# Side-chain replacements in a minibinder against L-dopachrome isomerase

The target was a bacterial L-dopachrome isomerase.

Target sequence: MPMIEAKVTVELPAEKRDVLRAEFGKAISLMGKPESYLMVNLLDKQDLYFGGKKLDKGAYVEVKVLGGVDGGASGKMTARLCEILQKELGIPGNAVYVSYWGTANWGWNGGNF

Starting binder sequence: SMSKEEVIEKIMELILSQSGEAYHKIKELLKKRFPKIDADVDLSKLEENIVLVIFNINKDGIPQEIGRVRINVNEDKEKLKEFIEKAFEIIEKQ

Folding the sequences together gives this model.
């Protein structure tokens, strides 16, 4: 059960939102998780400061999963997310943070797994 | 061409190994075995030796859970096999 939330400084028109959703959907298999349960949230025009300076182009991505996070898998996921953000939005990798969160407690459809 | 029993045994081995490649290999086996049904799996390590296994089918982009089990990878080999067999029977009825 996975969730990806991406906060980006740039504006996201509908076309870019659809591309990011599709690319994140393909990428979540790197975490060993199915796209079929994936939820994606895209927040644009975010004010991100890094080292005390406002980023012109930057992103913060949270990847949350039911269960544990594998370090090798998350490393590959970070590389892929940076590739997607560079290609689609021109965001350089040194302006991207990704954090990974695992939990044993995940609710869906009125109950917990 | 693998038999149903061989596919089930391979999926069970992949889950019990806790390999980082398990999801990808299981997904490929499900696609080959059930080319007309969009079947999928979620594997969640809850503790060192405890994995939550969830099978679903996807109809019109909506997941429909067909079963779940918590297994101890060192103790629950037969329980896992029976679970996968039941999941396959449900998928076959689609």
């Amino acid at each position: 059960m996975p969730m990806i939330e991406a906060k980006v400084t740039v504006e996201l028109p509908a076309e870019k939102r659809d591309v990011l959703r599709a690319e994140f959907g393909k990428a979540i298999s790197l975490m060993g998780k199915p796209e079929s349960y994936l939820m994606v949230n895209l927040l644009d025009k975010q004010d991100l400061y890094f080292g005390g300076k406002k980023l012109d182009k930057g992103a913060y991505v949270e990847v949350k999963v039911l269960g544990g996070v594998d370090g090798g898998a998350s490393g590959k996921m970070t590389a892929r997310l940076c590739e997607i953000l560079q290609k689609e939005l021109g965001i350089p990798g040194n302006a991207v943070y990704v954090s990974y969160w695992g939990t044993a407690n995940w609710g869906w459809n009125g109950g917990n797994f | 061409s693998m038999s149903k029993e061989e596919v089930i045994e391979k999926i069970m081995e992949l889950i019990l190994s806790q390999s980082g490649e398990a999801y990808h290999k299981i997904k490929e086996l499900l696609k080959k075995r059930f080319p007309k049904i969009d079947a999928d799996v979620d594997l969640s390590k809850l503790e060192e030796n405890i994995v939550l296994v969830i099978f679903n089918i996807n109809k019109d982009g909506i997941p429909q859970e067909i079963g779940r089990v918590r297994i101890n990878v060192n103790e629950d080999k037969e329980k896992l096999k029976e679970f996968i067999e039941k999941a396959f029977e449900i998928i076959e009825k689609q």

All structures and outcomes below were computed predictions, and none was checked by experiment.

## Mutant 1: Y23V

With Y23V in place, predicted binding fell far below that of the starting design. Y23, in the binder's second helix, had rested against target S29, G32, K33 and P34, whereas the mutant could not be placed reliably on the target. Valine was probably too short to cover this patch, and its branched side chain also suits helices poorly. The starting sequence remained the working design.

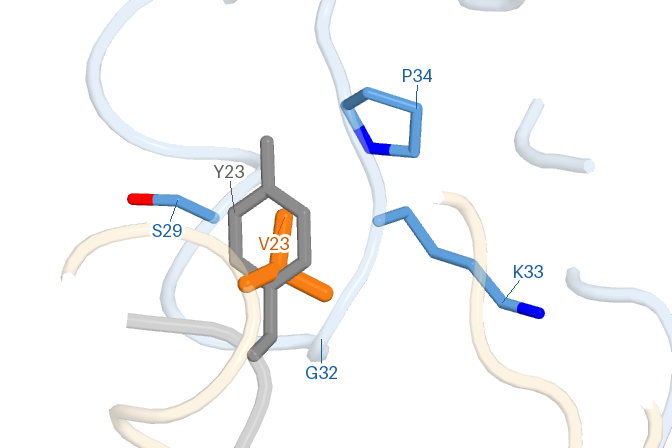
Y23V beside target S29, G32, K33 and P34, with the old side chain gray, the new one orange and target residues blue. Each close-up shows one of several predicted models, with close polar atoms joined by dashes; a bond that most other predictions lack is treated as absent in the text.

## Mutant 2: S44A and R68K

The mutant carrying S44A and R68K showed enhanced predicted binding. In the binder's first strand, S44 had hydrogen-bonded to target K33 and the backbone of target L66. Alanine gave up both bonds but still lay against L66. In the third strand, lysine preserved arginine's hydrogen bond to the target N112 backbone and its contact with target F113.

Elsewhere, binder D42, L46 and P63 gained packing against target K33, A104 and S36, respectively, while binder D40 and L43 lost hydrogen bonds. A methyl group may have suited the nonpolar L66 better than a hydroxyl, but neither replacement was tested alone. Both entered the working design.

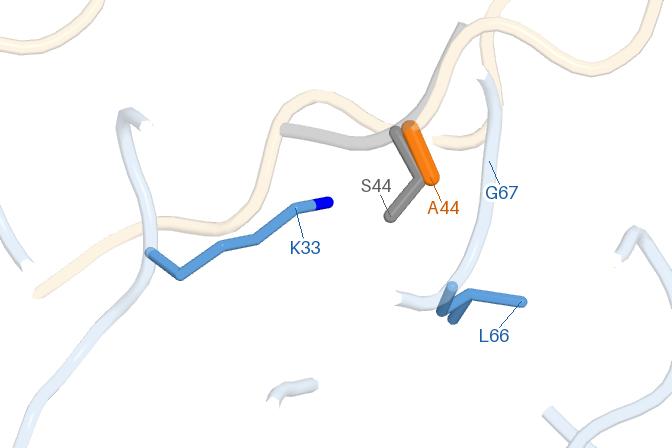
S44A with target K33, L66 and G67.

## Mutant 3: H24N

In the presence of H24N, modelled binding appeared essentially unaffected. Histidine, in the second helix, had hydrogen-bonded to the backbone of target S29, a residue that the smaller asparagine only grazed. Binder D40 meanwhile regained its bond to target S36, which may have offset the loss. The replacement was not kept.

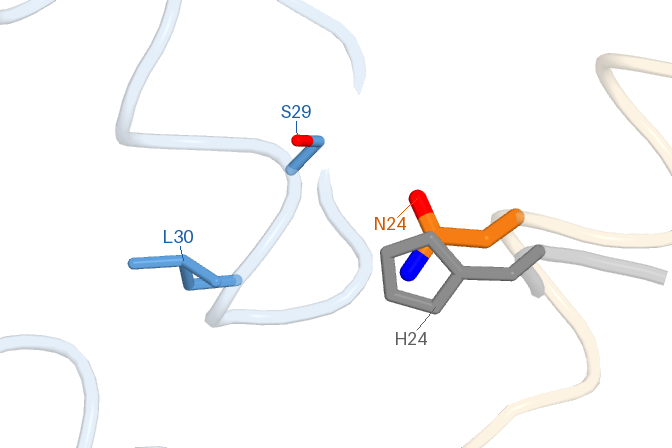
H24N near target S29 and L30.

## Mutant 4: L43Q

Within the binder, L43Q decreased the predicted affinity. L43, in the first strand, had made only glancing contact with target K33, and Q43 formed a backbone hydrogen bond to it. Binder H24 also traded its bond to the target S29 backbone for one to that residue's side chain. These contacts did not explain the decline, and the working design retained leucine.

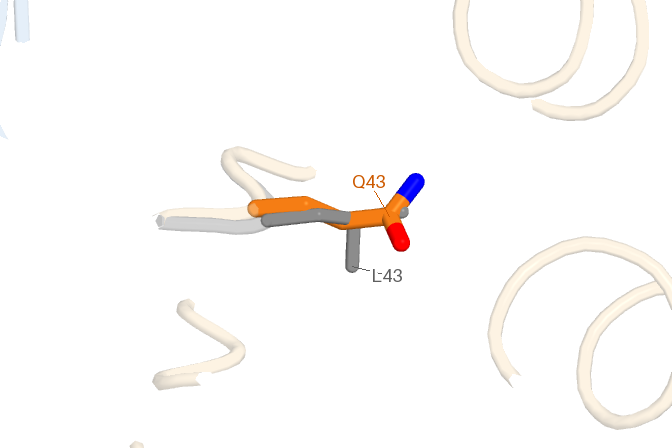
L43Q, with no target residue near enough to be drawn.

## Mutant 5: Y23R

After Y23R, the binder showed a large predicted loss in affinity relative to the working design. Arginine reached target G32, K33 and P34 but lacked tyrosine's contact with target S29, and binder H24 lost its bond to the S29 backbone. New hydrogen bonds from binder L43 and N58 did not compensate. A flexible, positive side chain beside target K33 was plausibly a poor substitute for a flat ring, and tyrosine stayed.

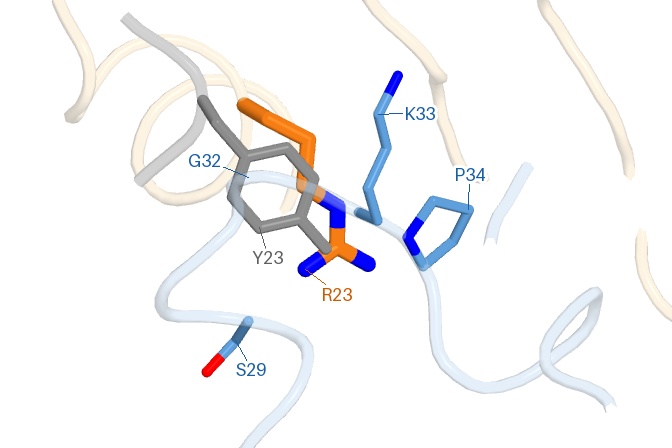
Y23R with target S29, G32, K33 and P34.

## Mutant 6: D42E and I66L

For D42E with I66L, the predicted outcome was a loss of affinity. In the first strand, glutamate reproduced aspartate's contacts: a salt bridge with target K33, a hydrogen bond to the target M1 backbone, and packing against target M1, K33 and P34. Binder position 66, in the third strand, had no lasting target contact with either side chain. Binder D40 lost its contact with target P34. The longer acid may have fitted less comfortably, or leucine may have disturbed the binder's sheet. Neither was kept.

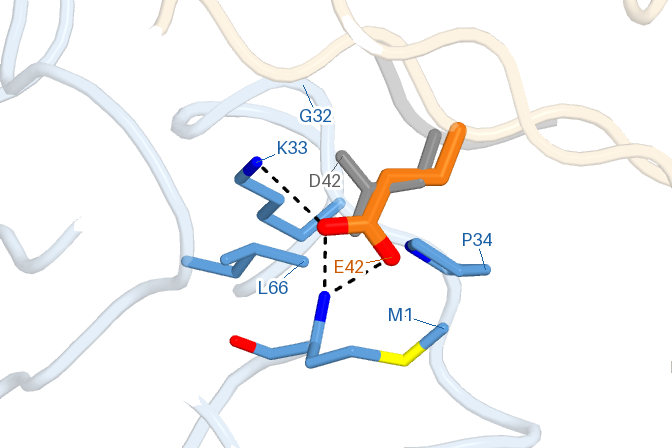
D42E among target M1, G32, K33, P34 and L66.

## Mutant 7: N56S

With N56S in place, predicted binding rose. N56, in the second strand, had hydrogen-bonded to target S36 and leaned on target Y37. Serine kept only the Y37 contact, so the contacts offered no direct reason for the gain. A smaller polar side chain may simply have fitted more easily beside the ring. N56S joined the working design.

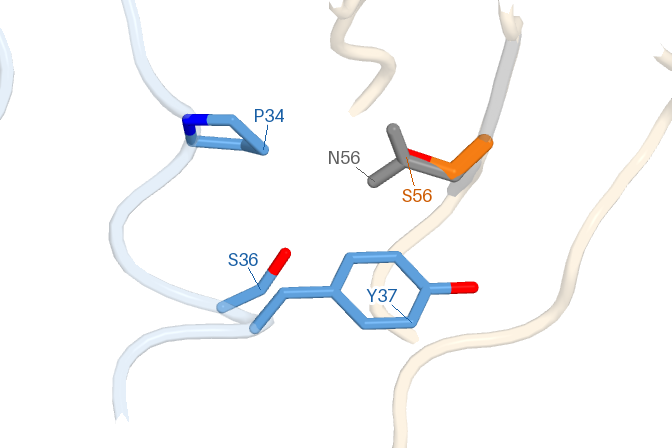
N56S beside target P34, S36 and Y37.

## Mutant 8: H24N and N58V

The mutant combining H24N and N58V showed enhanced computed binding. N24 kept the hydrogen bond to the target S29 backbone, though not histidine's packing. In the second strand, N58 had rested on target S36, which valine only brushed. Binder Y23 gained contact with target P34, binder D40 bonded to target S36, and binder L43 made a backbone bond to target K33, while binder P63 lost contact with S36.

H24N alone had been neutral in an earlier background, so the gain could have come from N58V or from the combination. Both were carried into the working design.

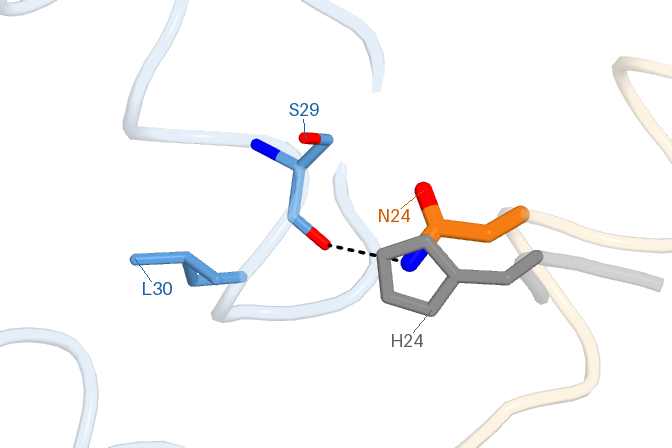
H24N with target S29 and L30.

## Mutant 9: I15V and K31E

In the presence of I15V and K31E, predicted binding appeared about the same. Binder positions 15 and 31, in the first and second helices, made no persistent contact with the target before or after. This probably explained why a lost carbon and a reversed charge were tolerated together. The working design was left unchanged.

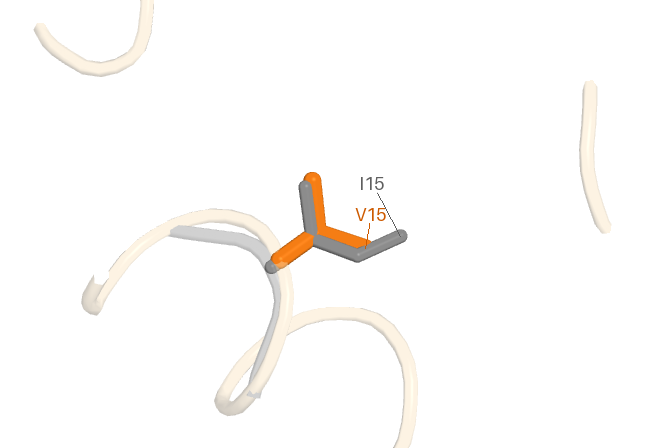
I15V, with no target residue within drawing range.

## Mutant 10: D42N and P63L

Within the binder, D42N and P63L greatly decreased the predicted affinity. Neutral N42 still bonded to the target M1 backbone but offered target K33 only a hydrogen bond in place of a salt bridge. In the third strand, P63 had touched target Y37, and leucine spread onto target S36 and W108 as well. A hydrogen bond that binder S56 made to Y37 in the working design disappeared. The missing charge, the added bulk or both could have been responsible, and the pair was discarded.

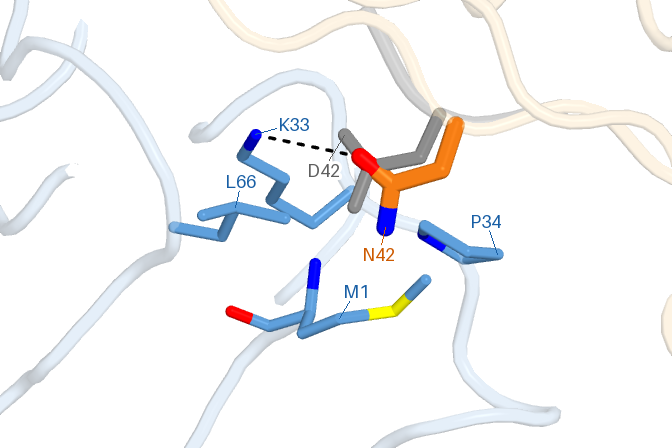
D42N with target M1, K33, P34 and L66.

## Mutant 11: L52V and E65D

After L52V and E65D, the binder showed a large loss in modelled affinity relative to the working design. L52, in the second strand, had lain against target F113, and the shorter valine made no lasting target contact. E65, in the third strand, had skimmed target Y37 and F113, whereas D65 formed a backbone hydrogen bond to Y37. Binder S56 lost its bond to Y37, and binder R70 its bond to the F113 backbone. Poorer coverage of F113 was a plausible cause, although E65D could not be excluded. Neither was kept.

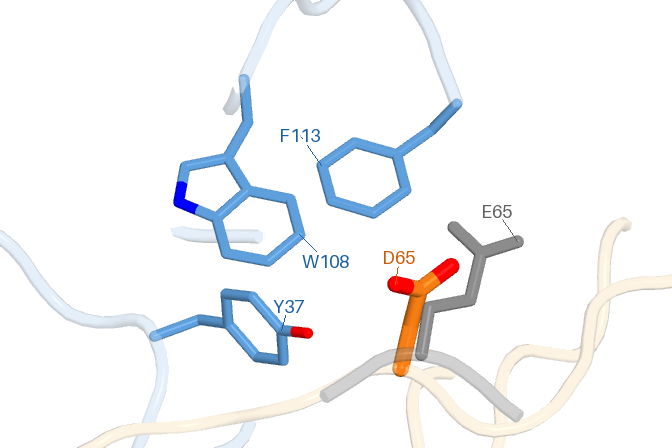
E65D near target Y37, W108 and F113.

## Mutant 12: Y23K and D42F

For Y23K with D42F, the predicted outcome was a severe loss of affinity. No dependable bound arrangement emerged, so new contacts could not be assigned. The pair removed both the ring that had covered target S29, G32, K33 and P34 and the acid that had paired with K33, probably leaving that region without a complementary surface. The working design stood.

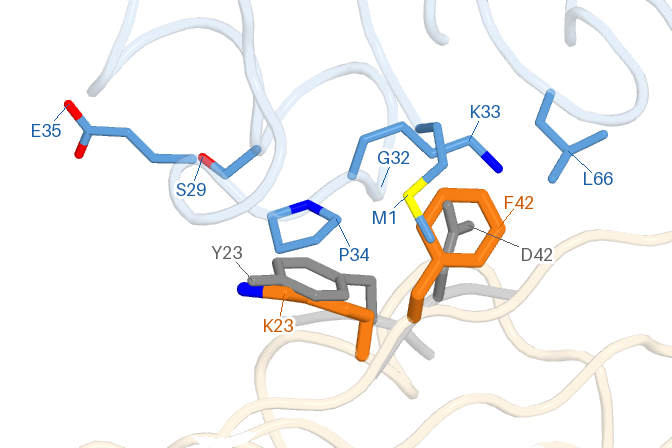
D42F and Y23K with target M1, S29, G32, K33, P34, E35 and L66.

## Mutant 13: A44W and P63F

With A44W and P63F in place, predicted binding fell sharply. The compact A44 and P63 had fitted against target L66 and Y37, respectively, but the mutant's position on the target was uncertain. One or both aromatic rings may have been too large for the available space. Both replacements were dropped.

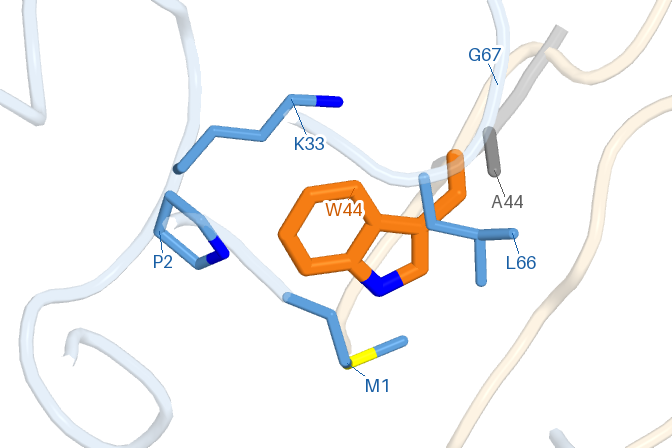
A44W among target M1, P2, K33, L66 and G67.

## Mutant 14: N24Y and D40N

The mutant bearing N24Y and D40N showed diminished predicted binding. Y24 lay against target S29 and hydrogen-bonded to the backbones of target S29 and L30. In the first strand, N40 kept aspartate's contact with target P34 but lost its bond to target S36. Binder P63 gained contact with S36, while binder Y23 and D42 lost packing against target P34 and M1, respectively, and binder L43 lost its backbone bond to target K33. Local gains seemed outweighed by losses elsewhere, and the pair was not adopted.

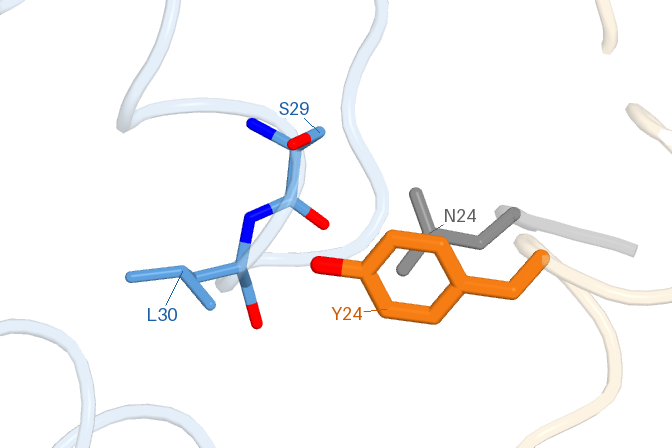
N24Y beside target S29 and L30.

## Mutant 15: D42S

In the presence of D42S, computed binding appeared diminished. Serine preserved the bond to the target M1 backbone and the packing against target M1 and P34, but lost both the salt bridge and the packing with target K33. Because this replacement came alone, it gave the clearest indication that pairing with K33 mattered. Aspartate was retained.

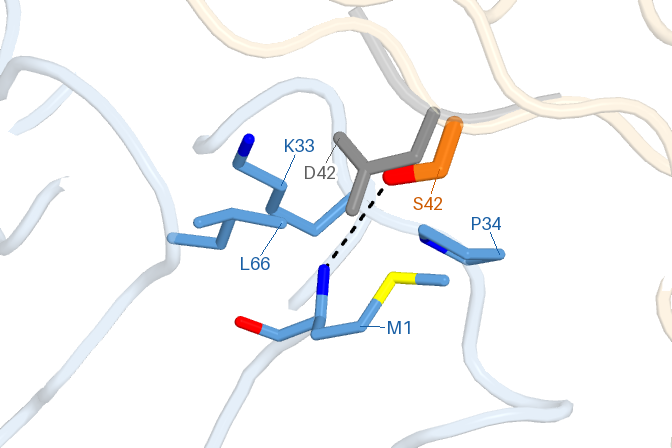
D42S with target M1, K33, P34 and L66.

## Mutant 16: Y23R and S56V

Within the binder, Y23R and S56V decreased the predicted affinity. Arginine touched target G32 and K33 but missed target S29 and P34. Valine still met target Y37 but had no hydroxyl with which to bond to it, and binder D40 lost its bond to target S36. The earlier Y23R mutant made arginine the likelier cause, leaving valine's own effect unresolved. Neither was kept.

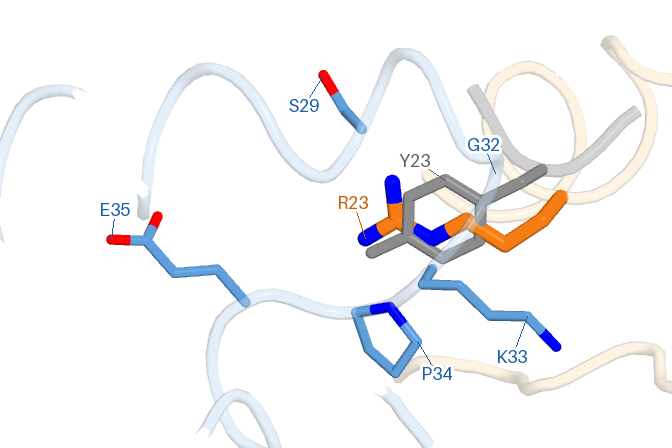
Y23R near target S29, G32, K33, P34 and E35.

## Mutant 17: D40A and E65D

After D40A and E65D, the binder showed a large predicted loss in affinity relative to the working design. Alanine lost the bond to target S36 and scarcely reached target P34, while D65 again made a backbone bond to target Y37. Hydrogen bonds from binder N24, L43 and S56 to target S29, K33 and Y37, respectively, also vanished. Both mutants containing E65D fared very poorly, so the loss could not be assigned to D40A alone. The pair was rejected.

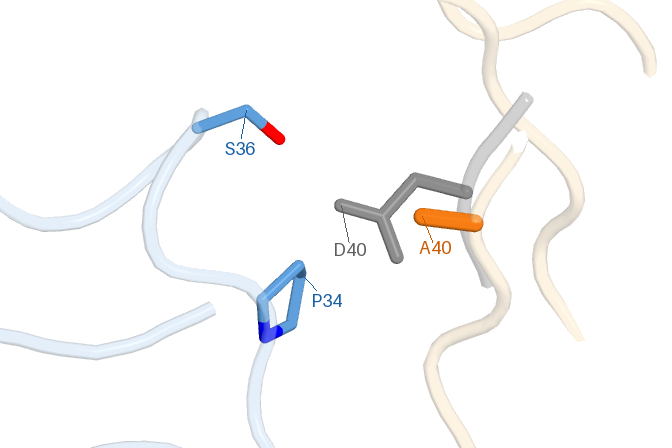
D40A beside target P34 and S36.

## The final design

The best design overall was mutant 8, which carried H24N, S44A, N56S, N58V and R68K. It was predicted to bind far better than the starting design, and its interface was modelled with confidence.

Final binder sequence: SMSKEEVIEKIMELILSQSGEAYNKIKELLKKRFPKIDADVDLAKLEENIVLVIFSIVKDGIPQEIGKVRINVNEDKEKLKEFIEKAFEIIEKQ

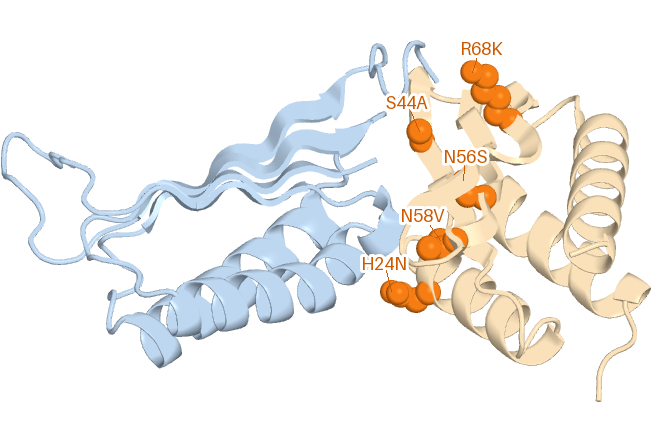
The whole final complex, with the target pale blue, the binder pale orange and side chains that differ from the start as orange spheres.

## What the predictions favored

Around target K33 and P34, the predictions favored tyrosine at binder position 23 and aspartate at 42. The ring covered target S29, G32, K33 and P34, while the short acid paired with K33 and bonded to the target M1 backbone. Binder N24 and D40 added hydrogen bonds to target S29 and S36. Binder L43 and K45 made backbone bonds to target K33 and G68, and binder L46 rested on target A104.

Compact side chains accompanied the better predictions near target L66 and Y37: alanine at binder position 44, serine at 56 and proline at 63. Target F113 was met by the nonpolar binder residues L52 and I54 and by binder K68, while K68 and binder R70 bonded to the backbones of target N112 and F113, respectively.

Single replacements argued against valine or arginine at binder position 23, serine at 42 and glutamine at 43. Paired replacements argued, less certainly, against other substitutes for D42, large rings at 44 and 63, shorter side chains at 52 and 65, and removal of the acid at 40. Extra contacts alone did not ensure better predicted binding, which seemed to depend more on side chains that fitted without unsettling their neighbors.